# Reading the interface between a small helical binder and a Lysobacter TPR protein

## The two chains and the site

The target is a tetratricopeptide repeat protein from Lysobacter: MTNYYLRQQLDSAIEEINSGSCSVAKGILEPLIRLLVPEAIYLYSTFSVADSESDADFEMRSVSLLNDAAMLGYAPAMYALGTHYESGDVIDRDMNRAEILFSSAAAQGHMRSKFRYGLILLDDQRENSRDKAKSLIREAAEGGVEDAADFLKELEQ

The binder, a 67-residue minibinder, starts as: SGETAFERYVRATGDAEAADEIYRKAYEELGFTPEEIELIFAISEKYNPDLPPDEFEAILRRRAGVQ

Predicted starting complex, target first:
């Protein structure tokens, strides 16, 4: 079964990443990346094998992988790429692209993206954006996003 | 125009199954087995069924190491 095999391999790769066995994790992920498994593409964006590349090369590879996983519809990659466009630290800042990525991930139920998209809508002067923004931030808080809960709590003071 | 043969065929006929066959042949040329090709299609349909086929192929070639 495709889903069972893929989940088992992805869980193994996550365990190796968490234990610092990045070379082993890469070996598990490479065949899955070749098949365009979006979670595998995302996971490989999050780490570098020691001494295999410069920090600059890692940053370029990471953004390229995030872009591919986001184009394949993987909400965590949309969120991560969105935060890059929002900060402008690795790639040039582009809030229009960040909003598109956060709203797409939020539509899939990604809670941190609901919070980020809600904050963008609060800054927006578009009609009826305010109610949608408050709803998104509340959903994110209820979904466990601590920053969203803190934001709502500060509004009450 | 700049559209691929795949895009032209689907636009003209509305037959996505024939379009899938064009891509199956391309993926076989890249060295994918039939089982791998079915996995690739299943993954694409699950996550982003609206991704344009030429963009999907570009990602596939980039990640398969064929440039």
């Amino acid at each position: 079964m495709t889903n069972y095999y893929l989940r088992q391999q992805l869980d193994s790769a996550i365990e190796e990443i968490n234990s610092g066995s990045c070379s082993v994790a890469k070996g598990i992920l490479e065949p899955l990346i070749r098949l365009l498994v979006p979670e595998a593409i995302y996971l490989y964006s999050t780490f570098s094998v020691a001494d295999s590349e410069s920090d600059a090369d890692f940053e370029m590879r990471s953004v390229s992988l995030l872009n591919d996983a986001a184009m394949l519809g993987y909400a965590p990659a949309m969120y991560a790429l969105g935060t890059h466009y929002e900060s402008g630290d690795v790639i040039d800042r582009d809030m229009n692209r960040a909003e598109i990525l956060f709203s797409s991930a939020a539509a899939q139920g990604h809670m941190r993206s609901k919070f980020r998209y809600g904050l963008i809508l609060l800054d927006d002067q578009r009609e009826n954006s305010r109610d949608k923004a408050k709803s998104l931030i509340r959903e994110a808080a209820e979904g466990g996003v601590e920053d969203a809960a803190d934001f709502l709590k500060e509004l009450e003071q | 125009s700049g559209e691929t043969a795949f895009e032209r065929y689907v636009r003209a006929t509305g037959d996505a199954e024939a379009a899938d066959e064009i891509y199956r042949k391309a993926y076989e040329e890249l060295g994918f087995t039939p089982e791998e090709i079915e996995l690739i299609f299943a993954i694409s349909e699950k996550y982003n069924p609206d991704l344009p086929p030429d963009e999907f192929e570009a990602i596939l070639r980039r990640r398969a190491g064929v440039q």

The site on the target is mostly greasy. Target residues I33, L35, L36, P38, L65, M71 and L72 offer nonpolar surface, while R34 and D68 add one positive and one negative charge. Two binder helices cover it. Helix 3 lays I40, I43 and Y47 along target L35, V37 and P38. Helix 4 brings F56, I59 and L60 to target L36, with I59 also reaching D68, M71 and L72. Around this core, binder E36 pairs with target R34, binder R62 and R63 pair with target D68, and binder N48 hydrogen-bonds to the backbone of target M71.

The structures and the effects on binding described here all come from a computer model, and none has been measured.

## Helices 3 and 4 across the greasy core

The first mutation is L39I, in helix 3. L39 makes only light contact with target T2 and L35. Following L39I, this binder is predicted to bind the target more strongly, so I39 is carried forward. The new side chain packs against target M1 and L35. Both residues are nonpolar, so the difference probably lies in shape rather than polarity.

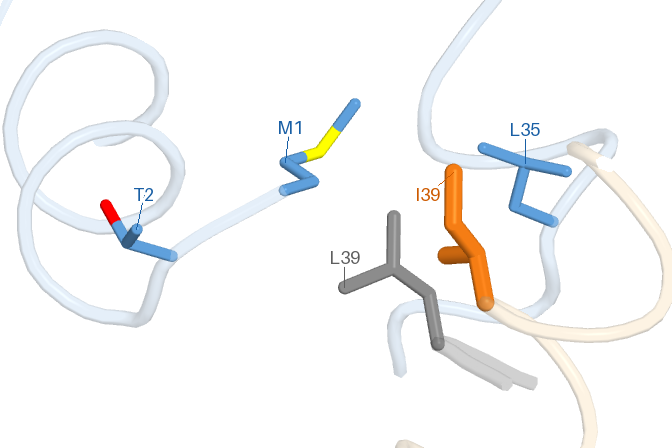
Close-up of L39I, with the old side chain in gray, the new one in orange and target residues M1, T2 and L35 in blue. In every panel, a dashed line is a polar contact in that particular model; the text goes by what most predictions agree on, which may be fewer bonds.

The next variant, I59V + L60D, changes two neighbors in helix 4. I59 packs on target L36, D68, M71 and L72; L60 packs on target L36. In the I59V + L60D variant, predicted recognition of the target is far poorer, and the best design so far is unchanged. The model cannot place this variant confidently, so its contacts can't be read. Aspartate puts a charge where L60 met a greasy residue, a likely cost, though the pair doesn't separate the two effects.

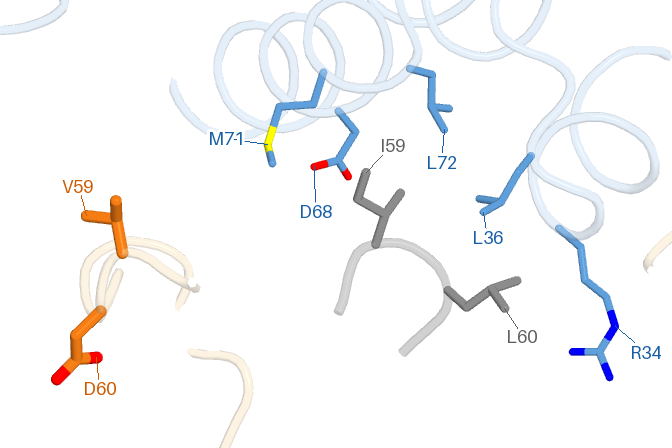
Close-up of I59V + L60D laid onto the earlier design's pose, with target residues R34, L36, D68, M71 and L72.

E36L + I39M returns to helix 3. E36 forms a salt bridge with target R34 and packs on target L35; I39 packs on target M1 and L35. Scored: E36L + I39M. Verdict: a large predicted loss, and both mutations are dropped. Again there is no reliable pose to interpret, and neither mutation can be blamed alone.

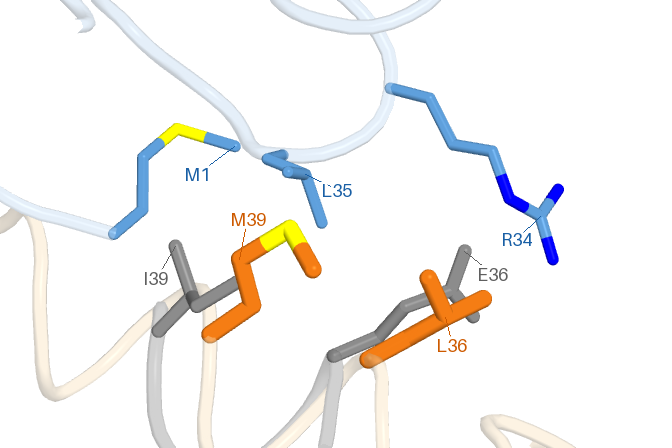
Close-up of E36L + I39M laid onto the earlier design's pose, with target residues M1, R34 and L35.

I43V + I59L exchanges one nonpolar side chain for another on each helix. I43 packs on target L36, V37 and P38, and I59 on target L36, D68, M71 and L72. Following I43V + I59L, this binder is predicted to bind the target more weakly, so the best design so far stands. Both new residues keep their predecessors' partners, but binder L51 and E55 no longer pack on target M71. That may contribute to the loss, without showing which mutation causes it.

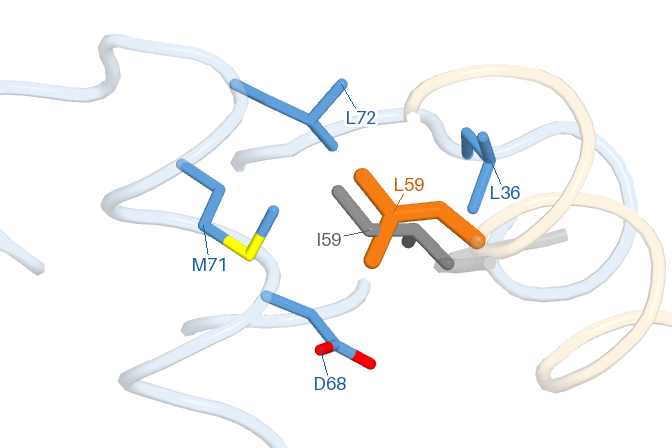
Close-up of I59L, with target residues L36, D68, M71 and L72.

I59V now appears by itself, against the same four target residues. In the I59V variant, predicted recognition of the target is far poorer, and I59 stays. The listed contacts are all still there, so they don't account for the drop. Valine is smaller than isoleucine, and may simply fill this pocket less well.

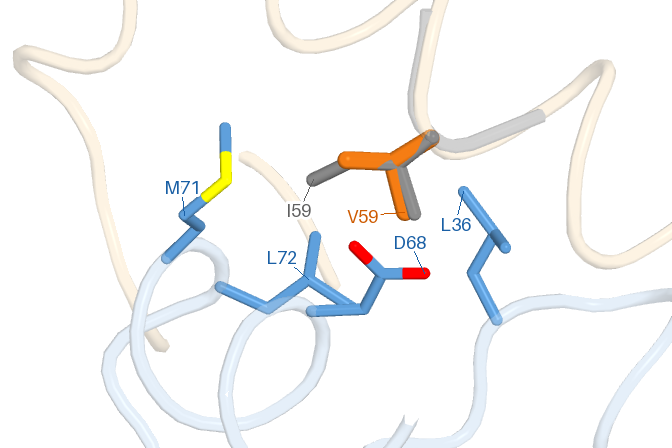
Close-up of I59V, with target residues L36, D68, M71 and L72.

L60N + R62Y alters two more positions in helix 4. L60 packs on target L36, and R62 forms a salt bridge with target D68. Scored: L60N + R62Y. Verdict: a large predicted loss, and neither mutation is kept. The pose is too uncertain for contacts to be compared. The variant gives up a nonpolar side chain facing L36 and a positive charge facing D68; either could matter.

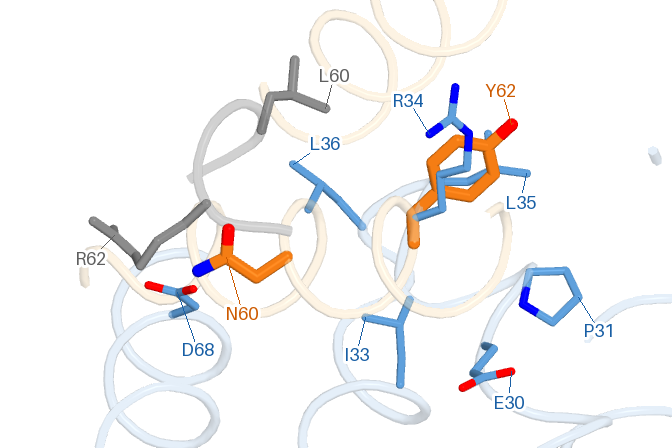
Close-up of L60N + R62Y laid onto the earlier design's pose, with target residues E30, P31, I33, R34, L35, L36 and D68.

## Helix 2, the loop after it, and the outer side of helix 3

L30E is in helix 2, at the edge of the site, where L30 only grazes target R34. Following L30E, this binder is predicted to bind the target more weakly, and L30 remains. E30 grazes R34 too, while binder I39 loses its packing on target M1. An acidic residue near an arginine might sound helpful, but such a slight contact gives it little to work with.

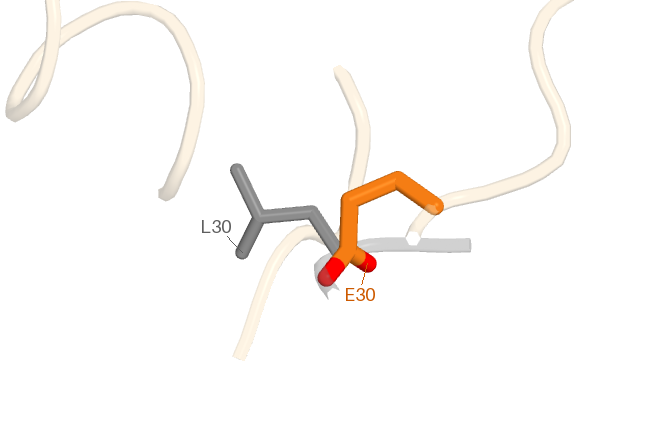
Close-up of L30E, with no target residue close enough to be drawn.

F32H + S44Q pairs a loop residue with one in helix 3. F32 packs on target R34; S44 has no steady contact with the target. In the F32H + S44Q variant, predicted recognition of the target is far better, and both mutations are carried forward. H32 still packs on R34, and Q44 has no steady contact either. Binder E36 loses its salt bridge with R34, and F56 its packing on target L72, so the contacts don't explain the gain. Nor does the pair show which mutation matters.

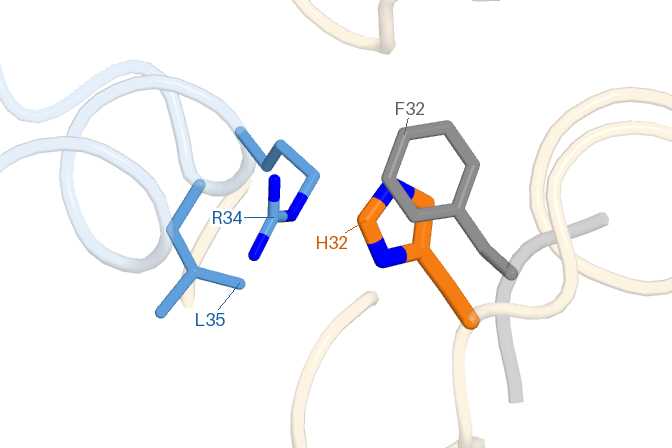
Close-up of F32H, with target residues R34 and L35.

## Helix 4 and the loop at N48

I59Y + A64E places a larger aromatic residue at 59 and an acid at 64. I59 keeps its four target partners, L36, D68, M71 and L72, while A64 only brushes target R34. Scored: I59Y + A64E. Verdict: a large predicted loss, and the best design so far is unchanged. No trustworthy pose emerges. Tyrosine's bulk may be hard to fit at 59, but A64E could also contribute.

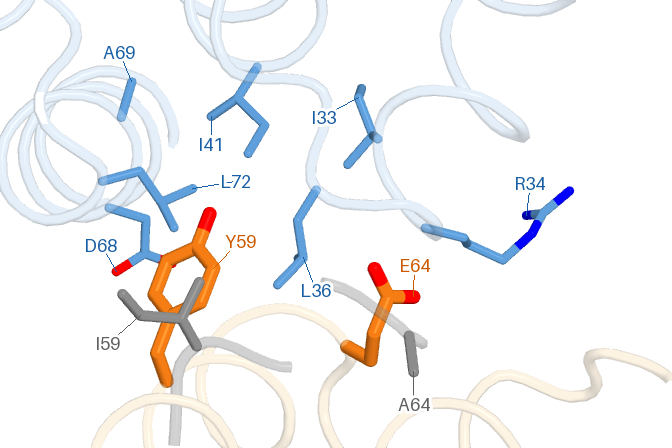
Close-up of I59Y + A64E laid onto the earlier design's pose, with target residues I33, R34, L36, I41, D68, A69 and L72.

L60I tests the shape of the side chain that packs on target L36. Following L60I, this binder is predicted to bind the target far more weakly, and L60 stays. I60 touches L36 only lightly. Binder E35 also loses its hydrogen bond to the backbone of target M1, and I43 its packing on target L36 and P38. Isoleucine is as greasy as leucine, so shape is the likelier problem.

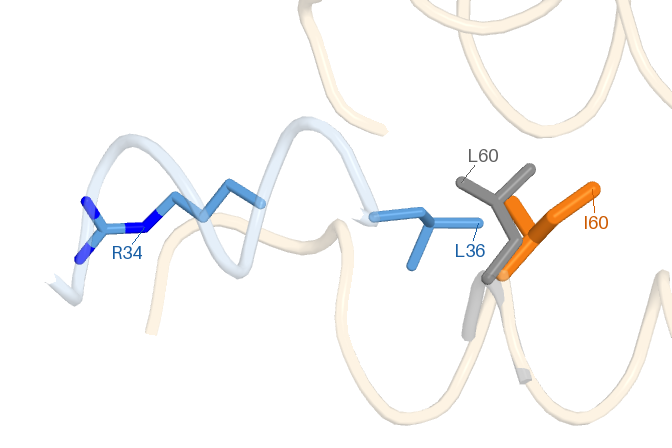
Close-up of L60I, with target residues R34 and L36.

N48G + I59V combines a loop mutation with one in helix 4. The N48 side chain hydrogen-bonds to the backbone of target M71; N48 also packs on target L72 and shares a backbone-to-backbone hydrogen bond with it. I59 packs on target L36, D68, M71 and L72. In the N48G + I59V variant, predicted recognition of the target is far poorer, and neither mutation is kept. The pose is not dependable. Glycine has no side chain to make the bond to M71, but I59V was costly alone, so the share due to N48G is unknown.

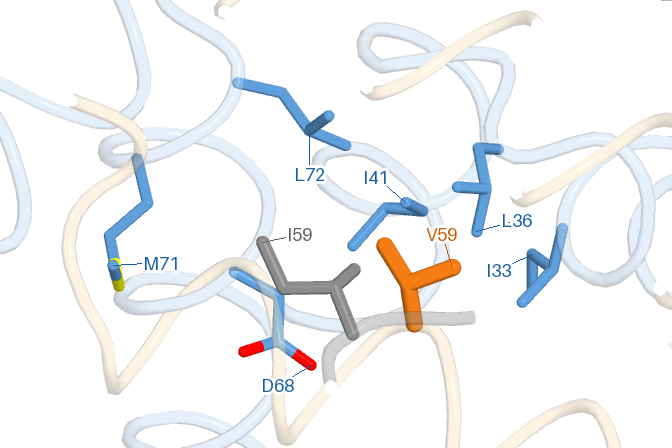
Close-up of I59V laid onto the earlier design's pose, with target residues I33, L36, I41, D68, M71 and L72.

R62F replaces the arginine that forms a salt bridge with target D68. Scored: R62F. Verdict: a large predicted loss, and R62 is retained. The new pose is uncertain, but phenylalanine has no charge with which to answer the aspartate, which is a plausible reason.

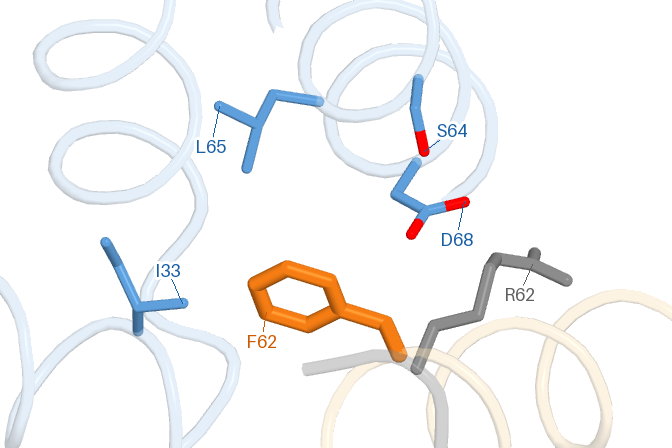
Close-up of R62F laid onto the earlier design's pose, with target residues I33, S64, L65 and D68.

## Where helix 3 ends and helix 4 begins

Y47M changes the residue near the end of helix 3 that packs on target P38. Following Y47M, this binder is predicted to bind the target far more weakly, so Y47 stays. M47 packs on target L72 instead, and binder E35 loses its hydrogen bond to the M1 backbone. Losing the aromatic ring against proline probably hurts.

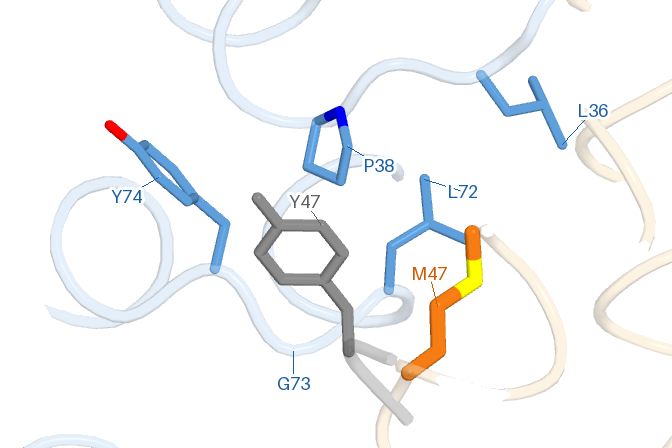
Close-up of Y47M, with target residues L36, P38, L72, G73 and Y74.

F56W enlarges an aromatic side chain that packs on target L36. In the F56W variant, predicted recognition of the target is far poorer, and F56 is kept. W56 reaches both L36 and L72, but the backbone hydrogen bond between binder N48 and target L72 disappears. The extra bulk may disturb that neighboring contact.

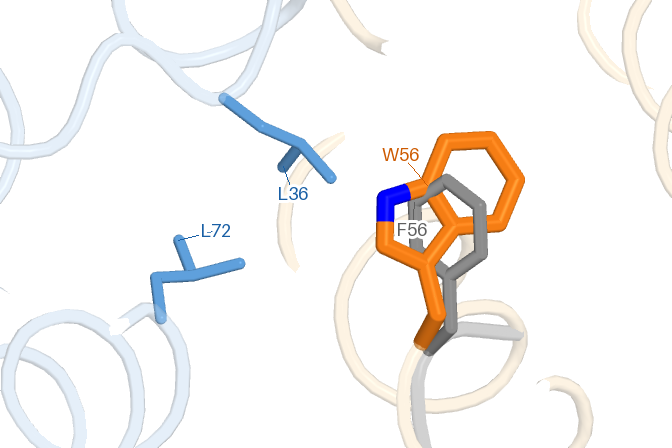
Close-up of F56W, with target residues L36 and L72.

E55Y + L60M changes two helix 4 residues: E55 packs on target M71, and L60 on target L36. Scored: E55Y + L60M. Verdict: a large predicted loss, and the best design so far stands. With no confident pose, the contacts offer no explanation, and the pair can't be split.

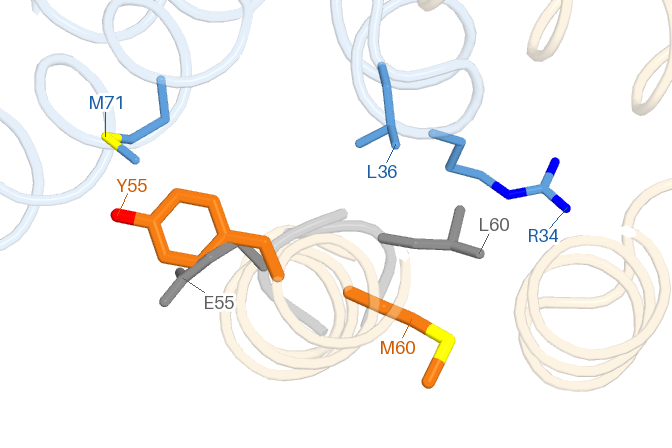
Close-up of E55Y + L60M, with target residues R34, L36 and M71.

## Back to the loop at residue 32

H32F restores phenylalanine at 32 while leaving Q44 in place. H32 packs on target R34. Following H32F, this binder is predicted to bind the target far more weakly, so H32 stays. F32 packs on both R34 and target L35, and binder F56 regains target L72. More packing therefore accompanies a worse prediction. Histidine's greater polarity may suit this spot beside an arginine, though the contacts don't prove it.

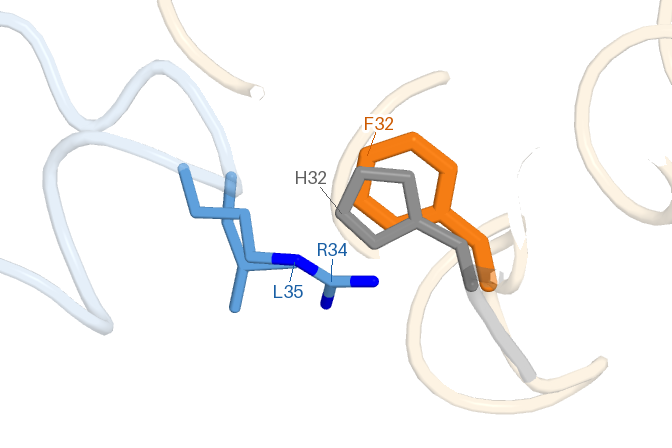
Close-up of H32F, with target residues R34 and L35.

## The finished interface

The best design overall carries L39I, F32H and S44Q, and is predicted to bind far better than the start: SGETAFERYVRATGDAEAADEIYRKAYEELGHTPEEIEIIFAIQEKYNPDLPPDEFEAILRRRAGVQ

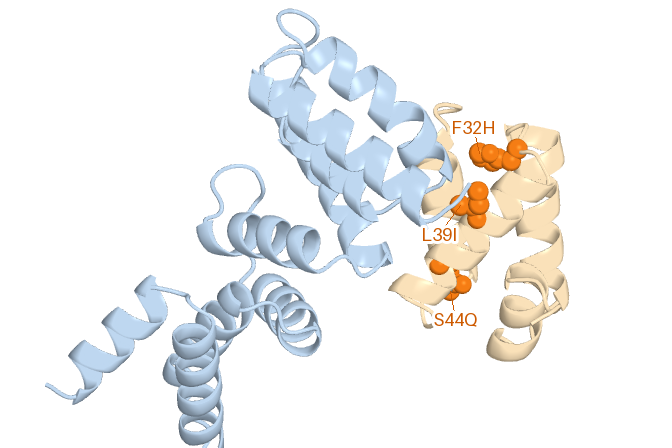
The whole final complex, with the target in pale blue, the binder in pale orange and the side chains that differ from the start as orange spheres.

## What this target wants from a binder

The predictions favor a closely fitted nonpolar core. Position 59 wants isoleucine: valine alone is costly, and leucine and tyrosine fare poorly in pairs. Position 60 wants leucine against target L36; even isoleucine fails, and the polar replacements came only in losing pairs. Phenylalanine at 56 and tyrosine at 47 are also favored over the single replacements tried. At 39, isoleucine beats leucine.

Around that core, position 62 wants a positive charge facing target D68. R63 makes a similar contact but was never varied, so its importance is only inferred. N48 looks useful for its hydrogen bonds, though glycine was tried only alongside I59V. At 32, histidine is favored over phenylalanine with Q44 present; the value of Q44 itself remains unknown.

The things to avoid are trimming or reshaping the side chains at 59 and 60, removing the charge at 62, and assuming that more contacts mean a better design. H32F and F56W both add packing, and both are predicted to be much worse.